Mutating a nanobody against a DUF7668 protein

The surface this nanobody covers is part helix and part loop: a helical face bearing a glutamate, an arginine and a leucine, a glycine-rich loop just after it, and a tryptophan from earlier in the chain. It belongs to a DUF7668 domain-containing protein from Pseudomonas xanthosomatis, and the sequence here may be just one domain of that protein. All the structures are computed, and so are the outcomes judged from their interfaces; nothing is measured.

Target sequence: MTIPNKTIDEIRELIAALSTWDFSTIAQKNWQGRTVTADLERVMLEYGGTFTPPPNNFFDYAECYDLEGGAGCLIEVPLWTIEAGKSDLVITIDFDNTSKSVCINDLRVP

Starting nanobody: EVQLVESGGGVVQPGGSLRLSCVASRIPIEDMVIAWYRQTPGNQRDWLATISPSGRKAYADSVKGRFTVSRDNAKNTVYLQMNSLRPEDTALYYCRDQKRGYWGQGTLVTVSS

In silico complex, binder last:
Amino acid sequence: MTIPNKTIDEIRELIAALSTWDFSTIAQKNWQGRTVTADLERVMLEYGGTFTPPPNNFFDYAECYDLEGGAGCLIEVPLWTIEAGKSDLVITIDFDNTSKSVCINDLRVP
Amino acid sequence: EVQLVESGGGVVQPGGSLRLSCVASRIPIEDMVIAWYRQTPGNQRDWLATISPSGRKAYADSVKGRFTVSRDNAKNTVYLQMNSLRPEDTALYYCRDQKRGYWGQGTLVTVSS
Repeated sequence: MTIPNKTIDEIRELIAALSTWDFSTIAQKNWQGRTVTADLERVMLEYGGTFTPPPNNFFDYAECYDLEGGAGCLIEVPLWTIEAGKSDLVITIDFDNTSKSVCINDLRVP
Repeated sequence: EVQLVESGGGVVQPGGSLRLSCVASRIPIEDMVIAWYRQTPGNQRDWLATISPSGRKAYADSVKGRFTVSRDNAKNTVYLQMNSLRPEDTALYYCRDQKRGYWGQGTLVTVSS
């Protein structure tokens, strides 16, 4: 499915908040989904390095996996670090096509 | 604005130890994600270690087992304990507030006979 530009902008803000360790904004915006802040922190710490906000063209690297009946999609987006540029640490985002909302599904190295 | 001040650098012989300090102002250190870096002339700053508000720690492979990061909340300070120092550890050492992107001014470590 085509992801609305407004949603892409929201995903950019979500990844920027995560990459700057801004878990209060993630909670305020209801972006946490099924994830727990302590687990997200642990994954980023164990990955190491220096996370940065995503570049303007970050969504060119996204992989979208449509859900049945046009309900939404899973969107896989890499995080960025100073050391690697585009990293192999991937955030998975749930997009709900009914509400147009996003939240974090998972954060891992595939 | 947070200010970070590093100290504790100096000259030490190979195999020696030093403890660096990163003192924060205006924000309690227990609310910060603090990382240590080092830089040699002409190179990028290398990430070394990070300590989170919960006290969880992570290390670059190059320093695991030799360097330890710790925190003293009463002194608003994060420490980097450096053991078994080698000439290649000679660098300018910085701490960074990972949430806000602010750097300290750096403290010089020289490992030399």

Numbering runs sequentially along each chain, with no antibody scheme. At the start, the binder's CDR2 lies along the target helix: T50, S52, R56 and A58 touch target L45, S52 and S54 hydrogen-bond to target E41, and R56 sits near the like charge of target R42. Binder V33 in CDR1 and K99 in CDR3 meet target W21. From the framework, W47 covers target G48 and G49, and Y37 hydrogen-bonds to target T50. Each mutant is made from, and compared with, the best design so far, which I call the parent sequence.

1. Think of A58L as a large downgrade to predicted binding. In the parent sequence, this CDR2 alanine rests its methyl group against target L45, but with leucine there the nanobody cannot be placed reliably on the target. Two leucines would ordinarily make good hydrophobic partners, so I infer that the problem is lack of room. A58 stays.

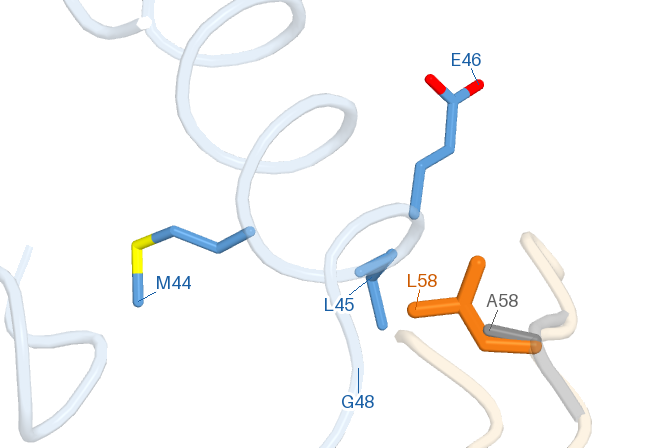
A58L laid onto the parent's pose near target M44, L45, E46 and G48, with the old side chain gray, the new one orange and the target's residues blue. These views use one predicted model apiece and draw its polar contacts as dashes; the discussion ignores those that don't recur across predictions.

2. On this prediction, V33A would make binding stronger. The alanine in CDR1 still touches target W21, as the valine did, and the gains come in CDR2. Binder S52 and P53 now also contact W21, and S54 adds a backbone hydrogen bond to target E41. Removing the valine's two methyl groups probably lets the tryptophan and CDR2 settle closer together. V33A enters the parent sequence.

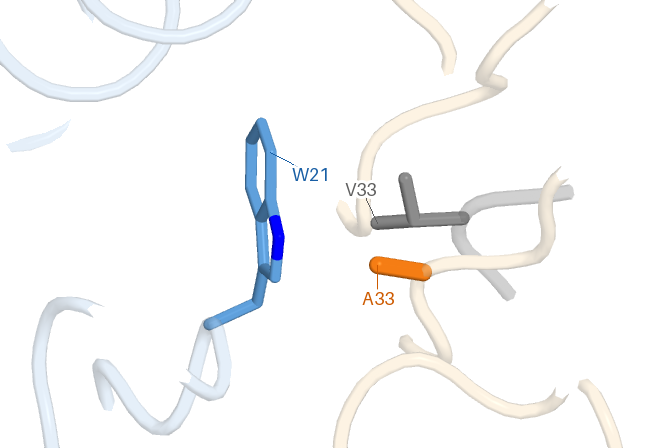
V33A beside target W21.

3. The S54D variant is predicted to bind the target worse. Serine at this CDR2 position hydrogen-bonds to target E41 through both its side chain and the backbone. Aspartate still touches E41, but those bonds are gone and two negative charges now sit close together. A hydroxyl can donate a hydrogen bond to a carboxylate and an ionized aspartate cannot, which likely contributes to the loss. We keep S54.

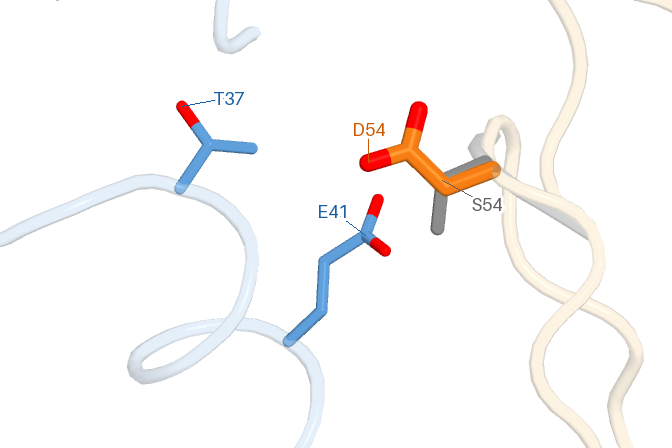
S54D with target T37 and E41.

4. S52W is a large loss for binding in the model. The binder's S52 sits among target W21, E41 and L45, touching each and hydrogen-bonding to the glutamate. The tryptophan mutant yields no trustworthy complex, so there are no new contacts to read. Presumably an indole is far too big for that junction, and it removes the serine's hydroxyl as well. The serine is retained.

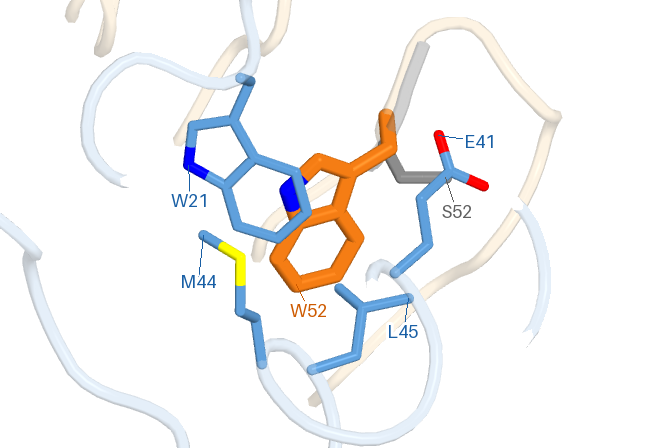
S52W superimposed on the parent's pose, with target W21, E41, M44 and L45.

5. At first look, S54Q seems to hurt predicted binding badly. Glutamine keeps the backbone hydrogen bond to target E41 and lies against that residue, but the serine's side-chain bond is lost. This neutral residue fares even worse than aspartate, so charge repulsion cannot be the whole story at binder position 54. The contacts do not explain that order, but both results suggest that a short hydroxyl suits E41. The parent sequence is unchanged.

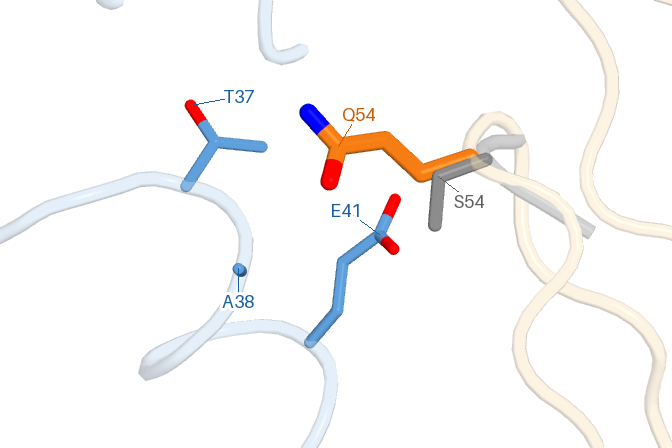
S54Q with target T37, A38 and E41.

6. Think of T50H as a major step down in expected binding. This is the binder's T50, in CDR2, which leans on target L45. With histidine in its place, the prediction finds no dependable binding arrangement. Threonine is compact and offers the leucine a methyl group, and a wider, polar ring may simply not fit the same space. The mutation is dropped.

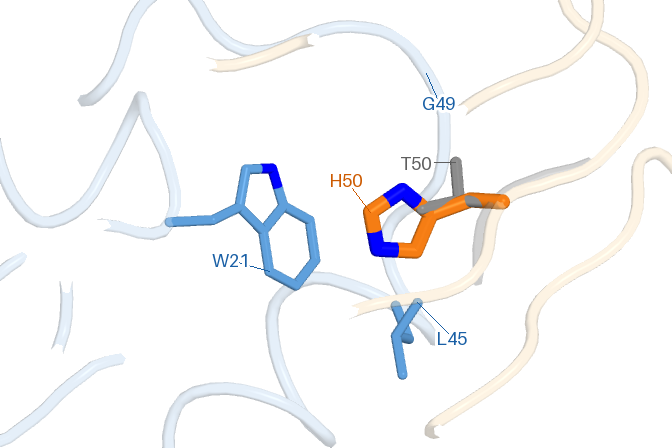
T50H laid onto the parent's pose near target W21, L45 and G49.

7. On this prediction, P53A would make binding much weaker. The CDR2 proline lies against target W21, whereas alanine leaves the tryptophan and only grazes target E41. The neighbours suffer too: binder S52 loses touch with W21 and L45, and S54 loses its backbone bond to E41. Proline restricts the backbone, so my reading is that it holds this turn in shape as well as giving the indole a nonpolar surface. P53 stays.

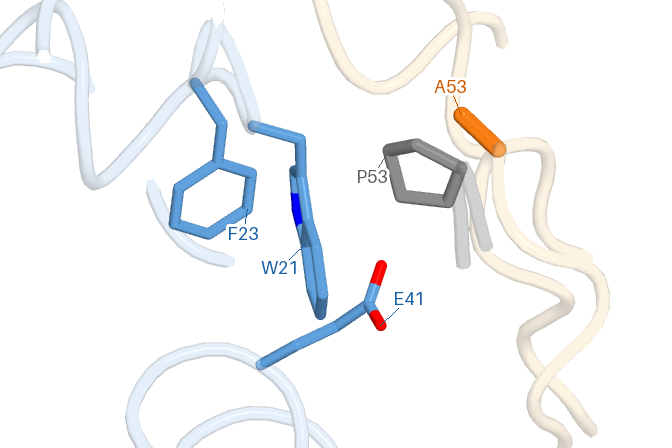
P53A with target W21, F23 and E41.

8. The P53Y variant is expected to bind the target far worse. The proline's contact with target W21 gives way to a complex too uncertain to interpret. An aromatic ring might in principle pair with a tryptophan, but tyrosine, like alanine, gives up the backbone constraint. With a smaller and a larger residue both faring poorly, the proline's particular shape seems to be what counts, and it remains.

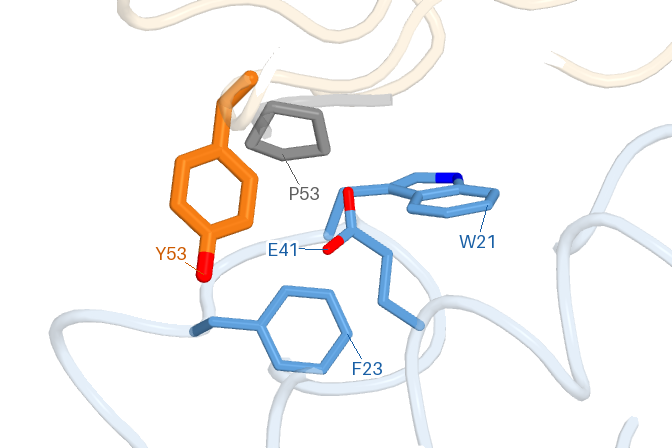
P53Y with target W21, F23 and E41.

9. T50N is a heavy predicted loss for binding. Threonine at binder position 50 contacts target L45, and with asparagine no credible docking emerges. Asparagine is close to threonine in size, so bulk alone is unlikely to account for this position. Both it and histidine lack threonine's methyl group and β-branch, which may be what fits against the leucine. The threonine is kept.

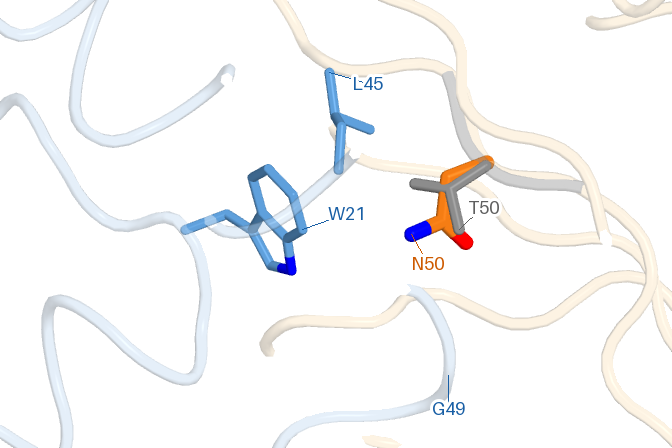
T50N superimposed on the parent's pose, with target W21, L45 and G49.

10. A quick look at R56M says it helps binding in the model. In the parent sequence, this CDR2 arginine touches target A38 and L45. Methionine keeps those contacts and adds E41 and R42, spreading along the helix. A flexible, uncharged chain can lie against the aliphatic stems of charged residues, and that broader fit is a plausible source of the gain. R56M is carried forward with V33A.

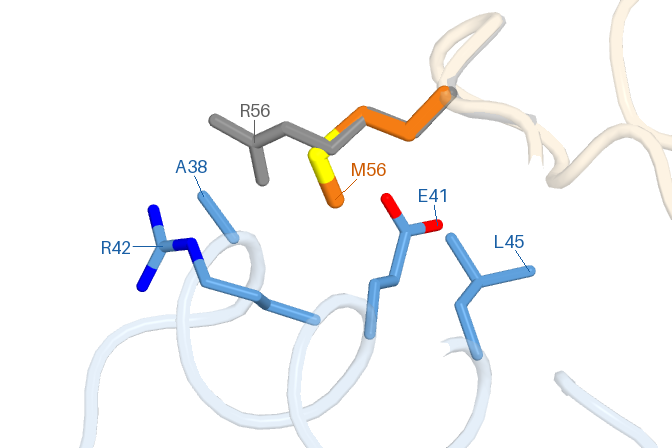
R56M along target A38, E41, R42 and L45.

11. Think of A58G as an upgrade to predicted binding. The alanine sat against target L45, while glycine hardly reaches it, and binder S52 and M56 lose their L45 contacts too. The contacts alone therefore do not explain the improvement. Glycine may relieve crowding or let the backbone relax, which would agree with the poor showing of leucine here. The parent sequence becomes V33A/R56M/A58G.

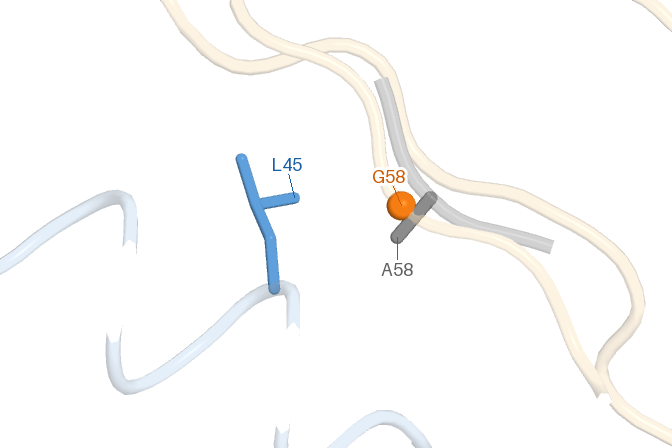
A58G next to target L45.

12. On this prediction, R96Y would weaken binding considerably. The binder's R96, in CDR3, rests on target T50. Tyrosine keeps that contact and reaches target I82, while binder Y37 gains a hydrogen bond to target E83 and binder Q98 comes against target T50. In exchange, Y37 no longer nestles against that threonine, S54 loses its backbone bond to target E41, and binder K99 loses the salt bridge it makes with target D22 in the parent sequence. The ring appears to shift the whole interface, and the new contacts evidently do not repay the old. R96 stays.

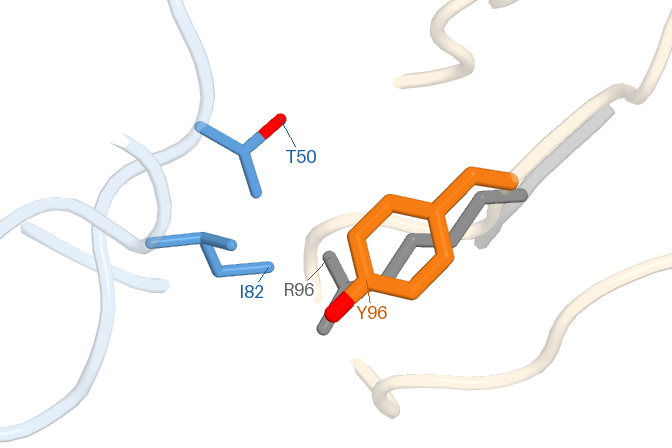
R96Y with target T50 and I82.

13. The R96P variant is modelled as binding the target much worse. Unlike arginine against target T50, proline makes no consistent contact, and binder K99 loses both its contact with target T20 and its salt bridge to D22. Tyrosine broke that salt bridge too, so I suspect R96 helps position CDR3 for K99 to reach the target. We leave the arginine in place.

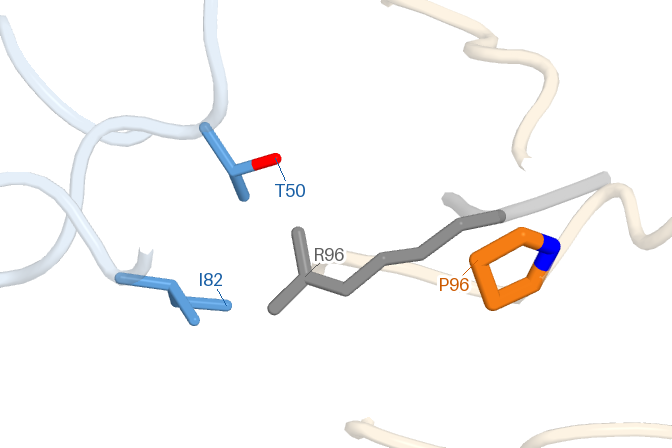
R96P with target T50 and I82.

14. M56F is about neutral for predicted binding. The binder's methionine now lies on target A38 and R42, and phenylalanine covers the same residues plus E41. There seems to be room for a ring on this part of the helix, but no clear reward for it. The parent sequence keeps M56.

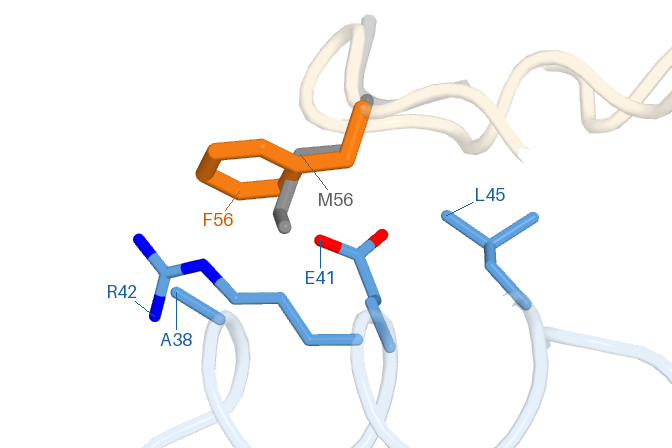
M56F along target A38, E41, R42 and L45.

15. On a quick pass, M56R seems to leave predicted binding about where it is. The restored arginine keeps the contact with target A38 and trades methionine's R42 contact for a salt bridge to E41, which may compensate. Methionine came out ahead when the binder still had A58, so its advantage apparently depends on context and is no sign that the target rejects a positive charge here. M56 stays.

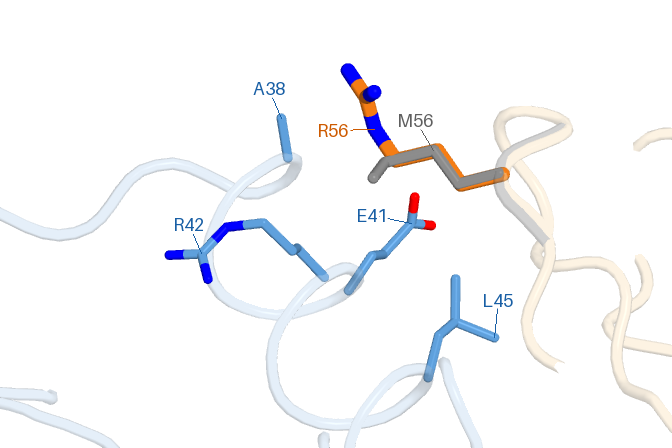
M56R along target A38, E41, R42 and L45.

16. Think of T50Y as a steep drop in expected binding. In the current parent sequence, binder T50 touches both target W21 and L45, and with tyrosine the model cannot settle on a convincing complex. Taken with histidine and asparagine, this suggests a snug site that suits threonine's compact, branched shape. The mutation is not kept.

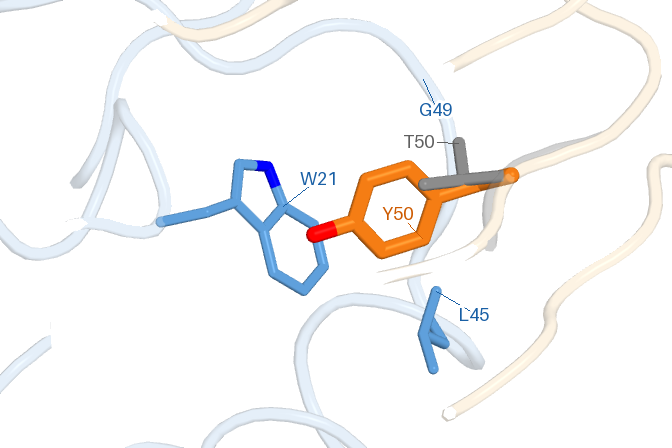
T50Y laid onto the parent's pose near target W21, L45 and G49.

The best design overall is V33A/R56M/A58G. It is predicted to bind far better than the starting nanobody, and its interface is modelled with confidence.

Final sequence: EVQLVESGGGVVQPGGSLRLSCVASRIPIEDMAIAWYRQTPGNQRDWLATISPSGMKGYADSVKGRFTVSRDNAKNTVYLQMNSLRPEDTALYYCRDQKRGYWGQGTLVTVSS

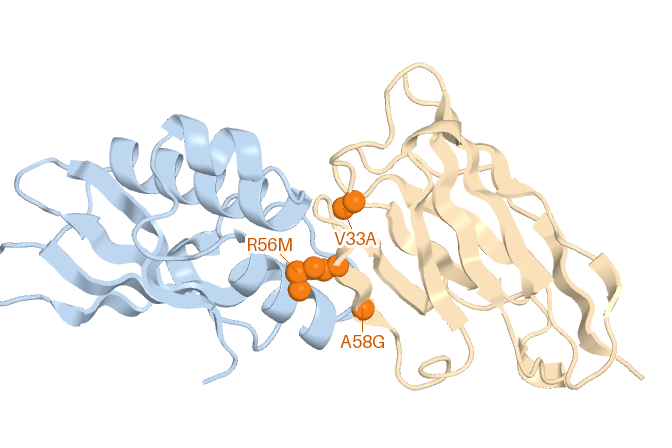
The whole final complex, with the target pale blue, the binder pale orange and the side chains that differ from the start as orange spheres.

The predictions favor a binder that brings small side chains close around target W21, E41 and L45. Against W21, they prefer alanine to valine at binder position 33, with proline at 53 and, bridging to L45, threonine at 50. Target E41 is best served by the serine hydroxyls at 52 and 54, and position 58 does best as glycine. Position 56, over target A38 and R42, is more forgiving: with G58 present, methionine, phenylalanine and arginine do about equally well. In CDR3 the predictions favor arginine at 96, against target T50, with K99 paired to target D22. That lysine and the framework's Y37 and W47, which cover the target loop from G48 to T50, contribute contacts but are never mutated here. The changes the predictions disfavor are added bulk at 50, 52 or 58, an amide at 50 or 54, an acid facing E41, and replacing P53 or R96.